Nanobody mutations at a strand and helix site on Nitrospira TonB

An exposed β-strand offers backbone hydrogen bonds that almost any sequence could supply, so a binder must also suit the side chains around it. On the energy transducer TonB from Nitrospira, those surroundings mix aliphatic groups, a neighbouring helix and several lysines and arginines. Here a 125-residue nanobody is mutated against that site, and each mutant is built on and compared with the best design so far, called the current lead. Every structure and outcome comes from computational prediction, and no binding has been measured.

Target sequence: MTRKPDYGWLSGVLLPRIEALKQYPMDARLKHAEGRVVVRIVIQEDGQILSATIAKSSGHDILDQAALETIRKASPIMLTQPLEKSQITIQVPLSYQLGR

Starting nanobody: QVQLVETGGGLVQTGGSLRLSCKASGRTSSAVVMGWFRQAPGKERDFVAKIITYNGTATYADSVKGRFTISRDNASNMVYLLMNNLKPEDTAVYYCAAALLEIEGDEGDSPFEYWGQGTQVTVSS

Structure prediction before any mutation:
């Protein structure tokens, strides 16, 4: 029987930290650029983010770069439970919406 | 509050078709993964299908491959399960589910954090 790790806790750790660090770029606001960026990140067991790449562009370079900068600032993540692997790869959404 | 609402269940004859719908709202409207599961009486809840919302990549359980199709309308935050060539063994409560993150690889089944109330599908002989 293969043990499968339970990662249900991970969104509760990762997403609030990302939201707290996310900043809407002024130039994007002025151009009314909106969208969702999906970033592929690799997180190792100590919480360090080893890499971050765009999995799905928002359609706006300025938002995509802001998302990558936010992810860079989020490292290290304070993991509340063990990953039980040396690293995992996660696709994480960042939304940029005006008027919300 | 309820963030996933299934509709479209019902009674159908063997060989028939049904289309299930799931409306995602709140936190689930931005989910990276949407999926369908089912639970027959006296059995464990089983995976049916999942879809990566931003690229449409779909994965199916072997028992439904070729008969069921999962799709998503991102504009309306709707996820659909088109079920063709239904069999009595497809009888179950079908649940819509959402995961805020995708964890790549076969790392676990637990990323589905949000669940609907379920809709009954009954396939008669």
């Amino acid at each position: 029987m293969t043990r499968k790790p339970d990662y249900g806790w991970l969104s509760g750790v990762l997403l609030p930290r990302i939201e707290a660090l996310k900043q809407y770029p002024m130039d994007a606001r002025l151009k009314h650029a909106e969208g969702r960026v999906v970033v592929r990140i690799v997180i190792q067991e100590d919480g360090q983010i080893l890499s971050a790449t765009i999995a799905k562009s928002s359609g706006h370079d300025i938002l995509d770069q802001a998302a990558l900068e936010t992810i860079r600032k989020a490292s290290p993540i304070m993991l509340t439970q063990p990953l039980e692997k040396s690293q995992i790869t996660i696709q994480v959404p960042l939304s940029y919406q005006l008027g919300r | 509050q309820v963030q996933l609402v299934e509709t479209g269940g019902g009674l159908v004859q063997t060989g028939g078709s049904l289309r299930l719908s799931c409306k995602a709202s709140g936190r689930t409207s931005s989910a990276v993964v949407m999926g369908w599961f089912r639970q027959a009486p006296g059995k464990e809840r089983d995976f049916v299908a999942k879809i990566i919302t931003y690229n449409g990549t779909a994965t199916y359980a072997d028992s439904v491959k070729g008969r069921f199709t999962i799709s998503r309308d991102n504009a309306s935050n709707m996820v659909y399960l088109l079920m063709n060539n239904l069999k009595p063994e497809d009888t179950a409560v079908y649940y819509c589910a959402a995961a805020l993150l995708e964890i790549e690889g076969d790392e676990g089944d637990s990323p589905f954090e949000y669940w609907g109330q379920g809709t009954q599908v009954t396939v008669s002989s």

Numbering runs sequentially along each chain and follows no antibody scheme. All mutations are in the nanobody. At the start, its CDR3 pairs with the target strand, with backbone hydrogen bonds from Glu102 to target Gln91 and from Glu104 to target Thr89. CDR1 and CDR2 also reach the target's strands.

The first mutant is p.Tyr54Ser in CDR2. The tyrosine rests against target Val38, Ala55, Lys56 and Gln91, and hydrogen-bonds to Gln91. The mutation is predicted to weaken binding greatly. Serine only grazes Lys56 and Gln91, and new CDR3 contacts with target Gly8, Leu14 and Ile90 do not compensate. The likely cost is the surface that the ring covered.

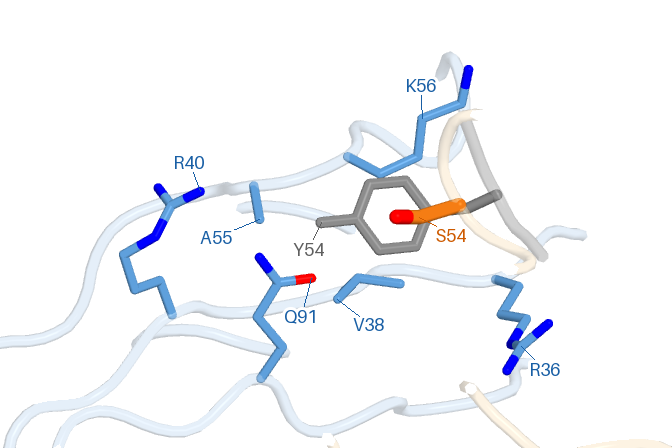
Close-up of p.Tyr54Ser, with the old side chain gray, the new one orange, and target residues including Val38, Ala55, Lys56 and Gln91 blue. Throughout, dashed lines are the polar contacts of just the one model drawn; the description keeps to bonds found in a majority of the models.

In CDR3, p.Glu102Asp shortens a residue that lies against target Gln91 and pairs with its backbone. Predicted binding is essentially unchanged, and the starting design remains the current lead. Aspartate keeps both interactions, as is plausible when the hydrogen bond belongs to the main chain.

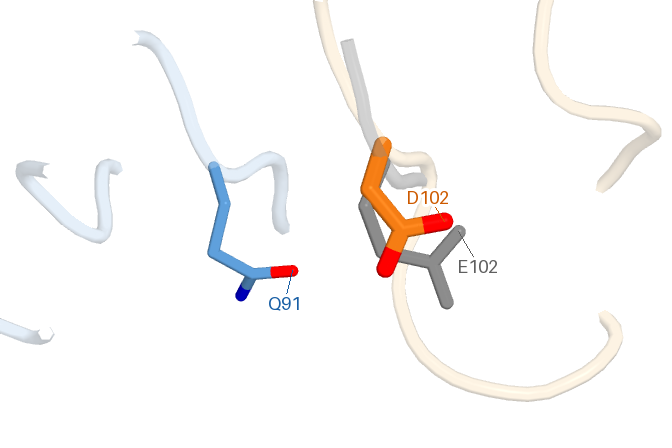
The p.Glu102Asp mutation beside target Gln91.

The double mutant p.Asp109Glu/p.Ser110Pro alters CDR3 further along, where Asp109 forms a salt bridge with target Lys4 and Ser110 has no lasting contact. It performs on a par with the current lead in silico and is not kept. Glu109 loses the bridge and only brushes target Pro5 and Tyr7, while Pro110 stays off the target. Binder Leu101 loses some packing as Ile103 and Pro111 gain some, so the effects may cancel.

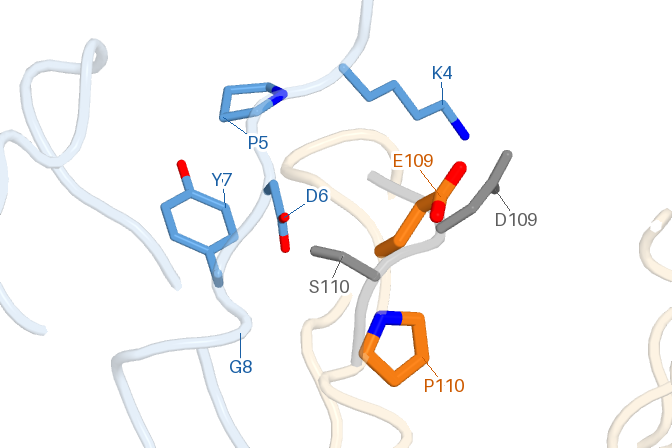
The p.Asp109Glu/p.Ser110Pro pair with target residues Lys4 through Gly8.

Next, p.Val32Leu/p.Leu101Asn changes a CDR1 valine that sits on target Pro93 and a CDR3 leucine that touches target Ser11, Leu15 and Ile90. The pair is predicted to impair binding. Leu32 moves to target Val38 and Gln91, while Asn101 hydrogen-bonds to Ser11 and meets target Ile90 and Val92, leaving Leu15. Binder Glu113 loses its own bond to Ser11. A polar amide may be costly among aliphatic groups, but either mutation could be responsible.

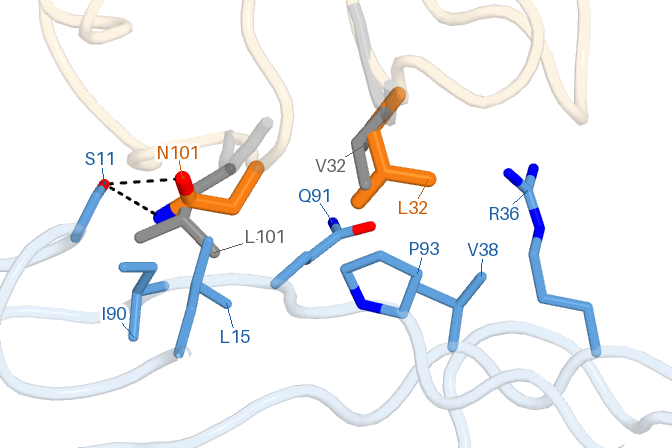
The p.Val32Leu/p.Leu101Asn pair among target Ser11, Leu15, Val38, Ile90, Gln91 and Pro93.

With p.Ile103Leu, a CDR3 residue lying against target Tyr7 becomes its isomer. This mutant underperforms in silico. Leu103 keeps Tyr7 and adds target Ile90, but binder Leu101 loses Ile90. One possible explanation is the loss of β-branching, which favors an extended backbone and may matter between the strand-pairing residues on either side.

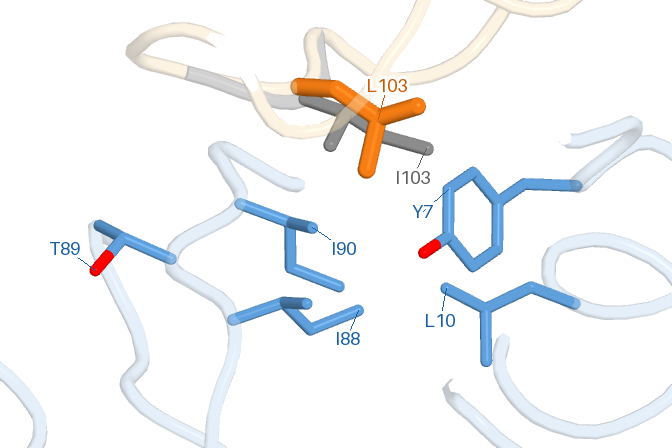
The p.Ile103Leu mutation near target Tyr7, Leu10, Ile88 and Ile90.

In CDR2, p.Thr53Trp replaces a threonine that hydrogen-bonds to target Arg36. It makes little difference to predicted binding, and threonine is retained. The tryptophan finds no stable partner on the target, while binder Ser29 gains a backbone hydrogen bond to Arg36 that may offset the loss.

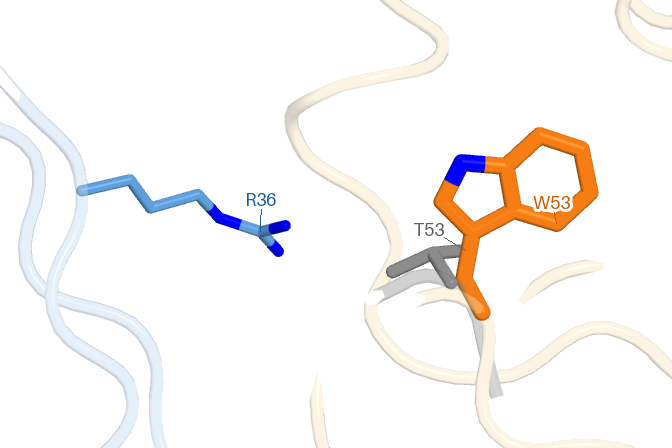
The p.Thr53Trp mutation with target Arg36.

The mutation p.Leu101Ile moves the branch point of the side chain that touches target Ser11, Leu15 and Ile90. It is predicted to strengthen binding, and this mutant becomes the current lead. Ile101 contacts Leu10, Ser11 and Leu15 on the target helix and Val92 on the strand, while binder Ile103 picks up Ile90. Isoleucine probably fits the hydrophobic space between helix and strand better, and its β-branch may also support the extended backbone.

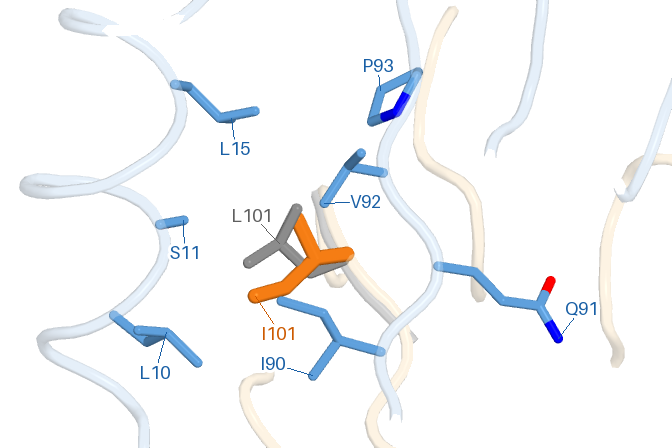
The p.Leu101Ile mutation among target Leu10, Ser11, Leu15, Ile90 and Val92.

On that background, p.Leu100Tyr enlarges the adjacent CDR3 residue, which leans on target Leu15. The change is predicted to impair binding. Tyr100 still touches Leu15, and binder Val32 gains target Val38, so the contacts do not explain the decline. The larger, more polar ring may simply suit this spot less well.

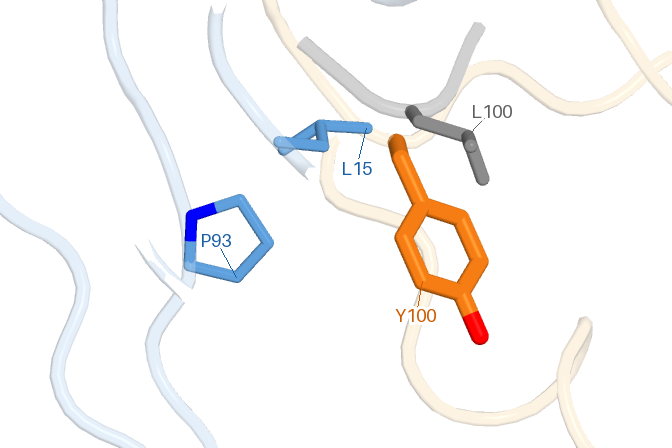
The p.Leu100Tyr mutation with target Leu15 and Pro93.

The mutant p.Ile103Val/p.Gly108His changes two CDR3 positions. Ile103 contacts target Tyr7 and Ile90, and Gly108 only skims target Lys4, Pro5 and Tyr7. It outperforms the current lead in silico, so both mutations are carried forward with Ile101. Val103 rests on Tyr7 and target Ile88, His108 lies against Pro5 and Tyr7, and binder Ile101 also reaches Ile90 in this design. Valine preserves the β-branch and histidine supplies a ring where there was no side chain. Either or both could account for the gain.

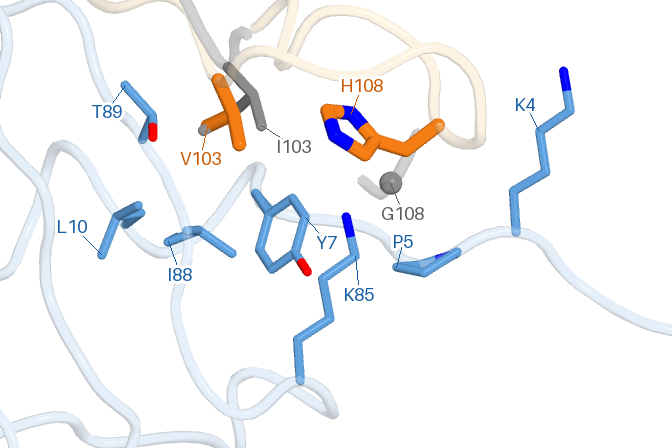
The p.Ile103Val/p.Gly108His pair near target Lys4, Pro5, Tyr7 and Ile88.

In p.Val32Ala/p.Pro111Leu, the residues replaced are the valine on target Pro93 and a CDR3 proline now resting on target Tyr7. The combination is predicted to weaken binding sharply. Both new side chains keep those partners, so the contacts offer no clear cause. Alanine presumably buries less surface, and losing proline may loosen the loop.

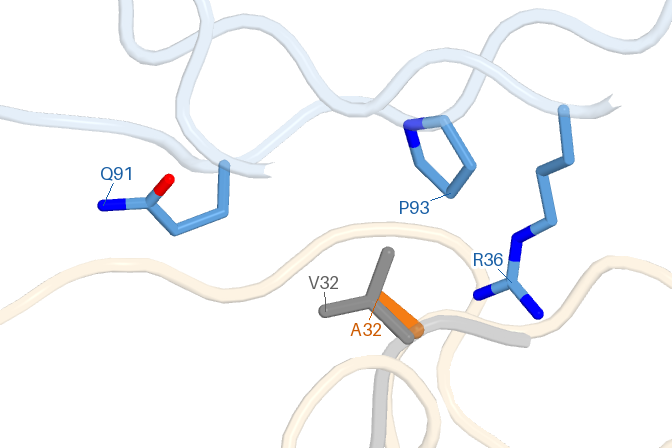
The p.Val32Ala mutation with target Arg36, Gln91 and Pro93.

Another pairing, p.Val32Ala/p.Glu102Asp, shortens both the valine on target Pro93 and the glutamate alongside target Gln91. It underperforms in silico. Ala32 still meets Pro93, and Asp102 keeps the backbone bond but no longer packs against Gln91. Despite some gains elsewhere, binder Ile101 loses target Ile90 and Val92, and binder Tyr54 loses target Ala55. This suggests a less favorable seating of the loops.

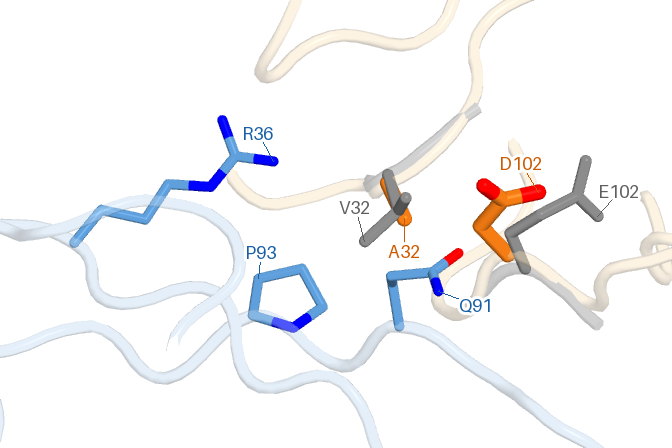
The p.Val32Ala/p.Glu102Asp pair with target Arg36, Gln91 and Pro93.

The mutation p.Tyr54Ser now returns on the current lead, where the ring still covers target Val38, Ala55, Lys56 and Gln91. It is predicted to impair binding. Serine touches Val38 and preserves the hydrogen bond to Gln91, but gives up the other packing. Binder Val32 takes over contact with Gln91 as Glu102 stops packing there. A hydroxyl alone apparently does not replace the ring.

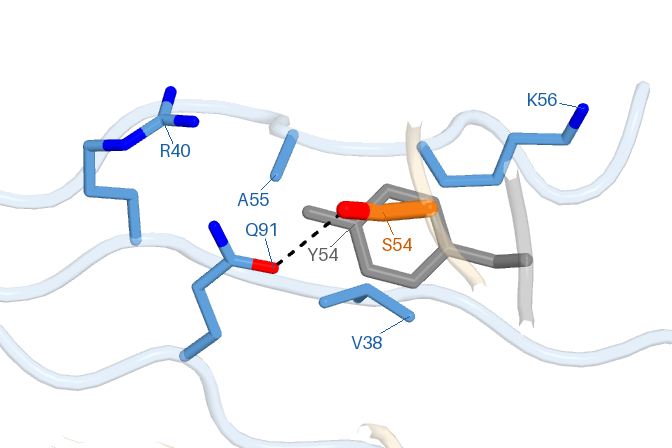
The p.Tyr54Ser mutation facing target Val38, Ala55, Lys56 and Gln91.

Also revisited alone is p.Glu102Asp, at the residue that packs and pairs with target Gln91. This time it is predicted to weaken binding. Aspartate retains both interactions, but binder Tyr54 loses its hydrogen bond to Gln91, and target Ile90 passes from binder Ile101 to Val103. Since the same mutation is neutral in the starting design, its cost seems to depend on the surrounding CDR3 residues.

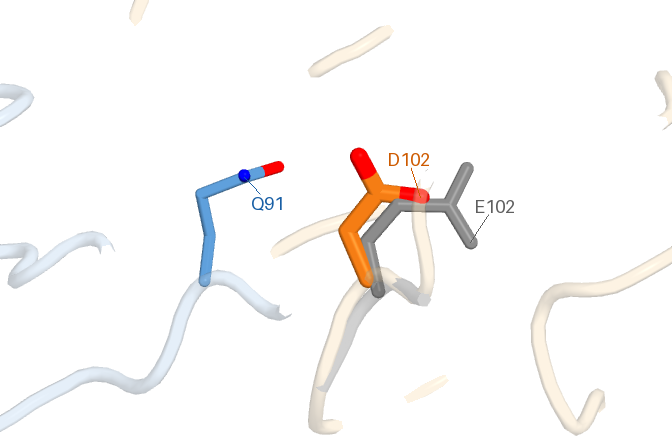
The p.Glu102Asp mutation next to target Gln91.

The mutant p.Ala31Ile/p.Glu113Gln changes a CDR1 alanine with no persistent contact and the CDR3 glutamate that hydrogen-bonds to target Ser11. In silico it underperforms by a wide margin. Ile31 makes a backbone hydrogen bond to target Arg36, Gln113 keeps the Ser11 bond, and target Ile90 again passes from binder Ile101 to Val103. These shifts hardly explain so large an effect. Added bulk at position 31 or lost negative charge near a basic site could contribute.

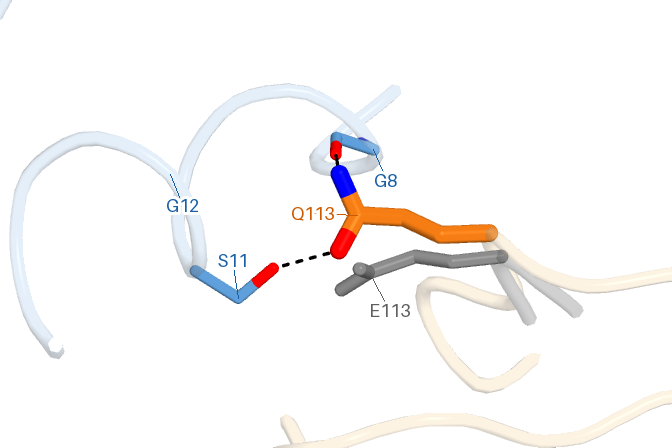
The p.Glu113Gln mutation near target Gly8, Ser11 and Gly12.

In p.Tyr54Lys/p.Glu113Gln, the same change opposite target Ser11 accompanies replacement of the ring on target Val38, Ala55, Lys56 and Gln91. Together they are predicted to impair binding severely. Lys54 keeps only the hydrogen bond to Gln91, and Gln113 still bonds to Ser11. New backbone bonds from binder Ser110 to target Pro5 and Tyr7 do not make up the difference. Lost packing and a more positive binder facing target Arg40 and Lys56 are plausible causes, though neither mutation is isolated.

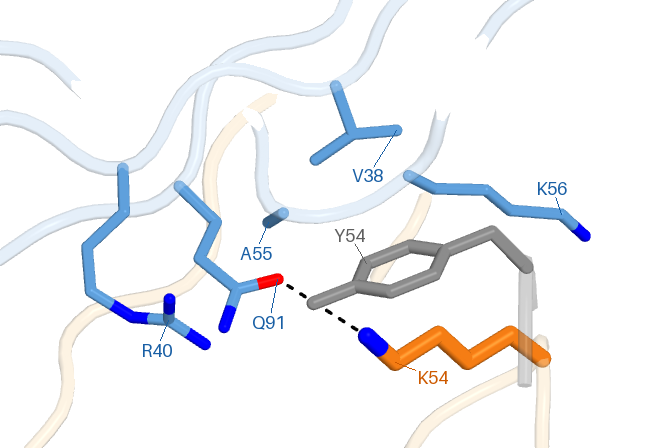
The p.Tyr54Lys mutation among target Val38, Arg40, Ala55, Lys56 and Gln91.

On its own, p.Val32Ala trims the side chain that sits on target Pro93. The mutant underperforms the current lead in silico. Alanine still reaches Pro93, but binder Tyr54 loses its bond to target Gln91, and binder Val103 shifts from target Ile88 to Ile90, which Ile101 leaves. Valine may help position the neighbouring loops. The drop is smaller than with p.Val32Ala/p.Pro111Leu, suggesting that replacing the proline adds a cost.

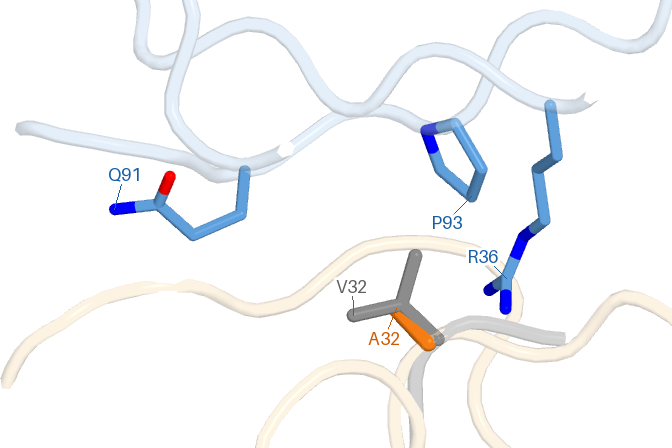
The p.Val32Ala mutation beside target Arg36, Gln91 and Pro93.

The pair p.Tyr54Ser/p.Pro111Leu removes the ring over target Val38, Ala55, Lys56 and Gln91, along with the proline on target Tyr7. It is predicted to weaken binding greatly. Ser54 touches Val38 and Lys56 without bonding to Gln91, and Leu111 contacts target Tyr7 and Gly8. The loss exceeds that of p.Tyr54Ser alone on this lead, again suggesting that proline's rigidity is worth more than leucine's reach.

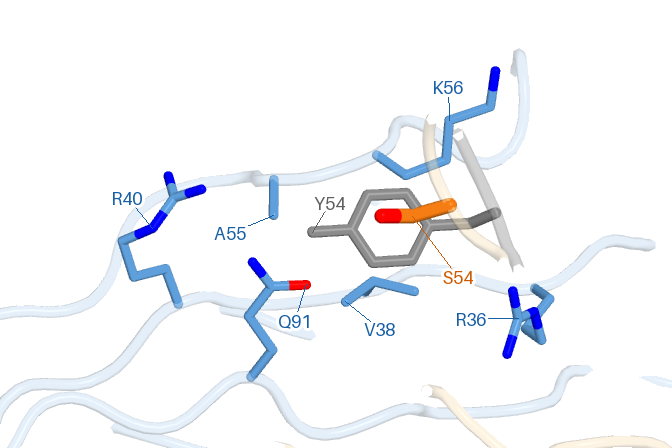
The p.Tyr54Ser mutation with target Arg36, Val38, Ala55, Lys56 and Gln91.

In p.Ile52Leu/p.Tyr54Ser, the same tyrosine is replaced together with a CDR2 isoleucine that only brushes target Gln91. The mutant roughly matches the current lead in silico and does not replace it. Leu52 remains marginal to the interface. Ser54 touches target Val38 and Ala55 and hydrogen-bonds to Gln91, while binder Val32 gains target Gln91 and Val92. Leucine seems to offset the cost of serine, perhaps by reseating the loops, although its own contacts do not show how.

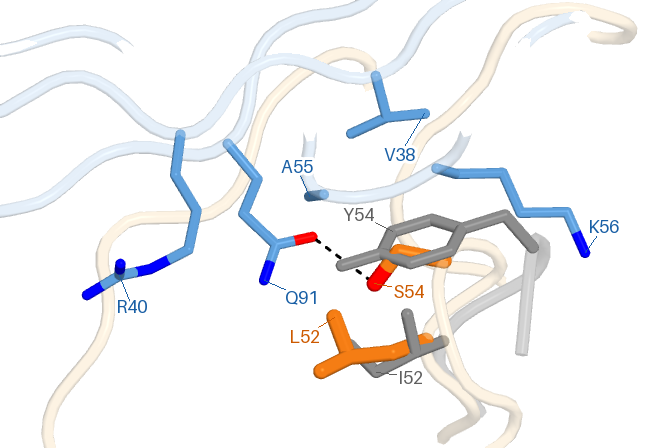
The p.Ile52Leu/p.Tyr54Ser pair near target Val38, Ala55, Lys56 and Gln91.

The best design overall is p.Leu101Ile/p.Ile103Val/p.Gly108His. It far outperforms the starting nanobody in silico, and its interface is modelled with confidence.

Final nanobody: QVQLVETGGGLVQTGGSLRLSCKASGRTSSAVVMGWFRQAPGKERDFVAKIITYNGTATYADSVKGRFTISRDNASNMVYLLMNNLKPEDTAVYYCAAALIEVEGDEHDSPFEYWGQGTQVTVSS

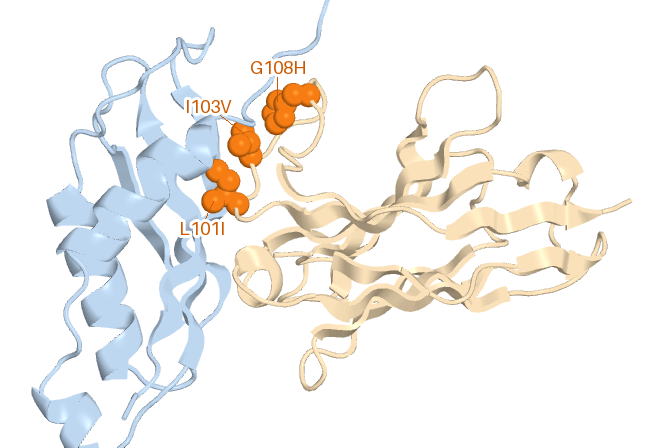
The whole final complex, with the target pale blue, the binder pale orange, and side chains that differ from the start as orange spheres.

Against this target, the predictions favor a CDR3 that pairs with the strand at target Thr89 and Gln91 through binder Glu104 and Glu102, with β-branched hydrophobic residues alongside. Binder Ile101 spans helix and strand, Leu100 covers target Leu15, and Val103 and His108, favored as a pair, join Pro111 around target Tyr7. Acidic binder residues complement the polar surroundings: Glu104 meets target Arg40, Glu107 target Lys85, Asp109 target Lys4, and Glu113 target Ser11. Outside CDR3, the models favor Val32 on target Pro93 and an aromatic Tyr54 across target Val38, Ala55, Lys56 and Gln91. Framework Arg72 lies close to target Arg36, a possible repulsion that remains untested.

The predictions disfavor tyrosine at binder position 100, leucine at 103 or 111, alanine at 32 and, in the final CDR3, aspartate at 102. Serine at 54 is tolerated only alongside Leu52. Asparagine at 101, lysine at 54 and glutamine at 113 appear only in underperforming double mutants, so the case against each is less certain. Overall, the models favor keeping the centre of the interface snug and hydrophobic and its rim acidic.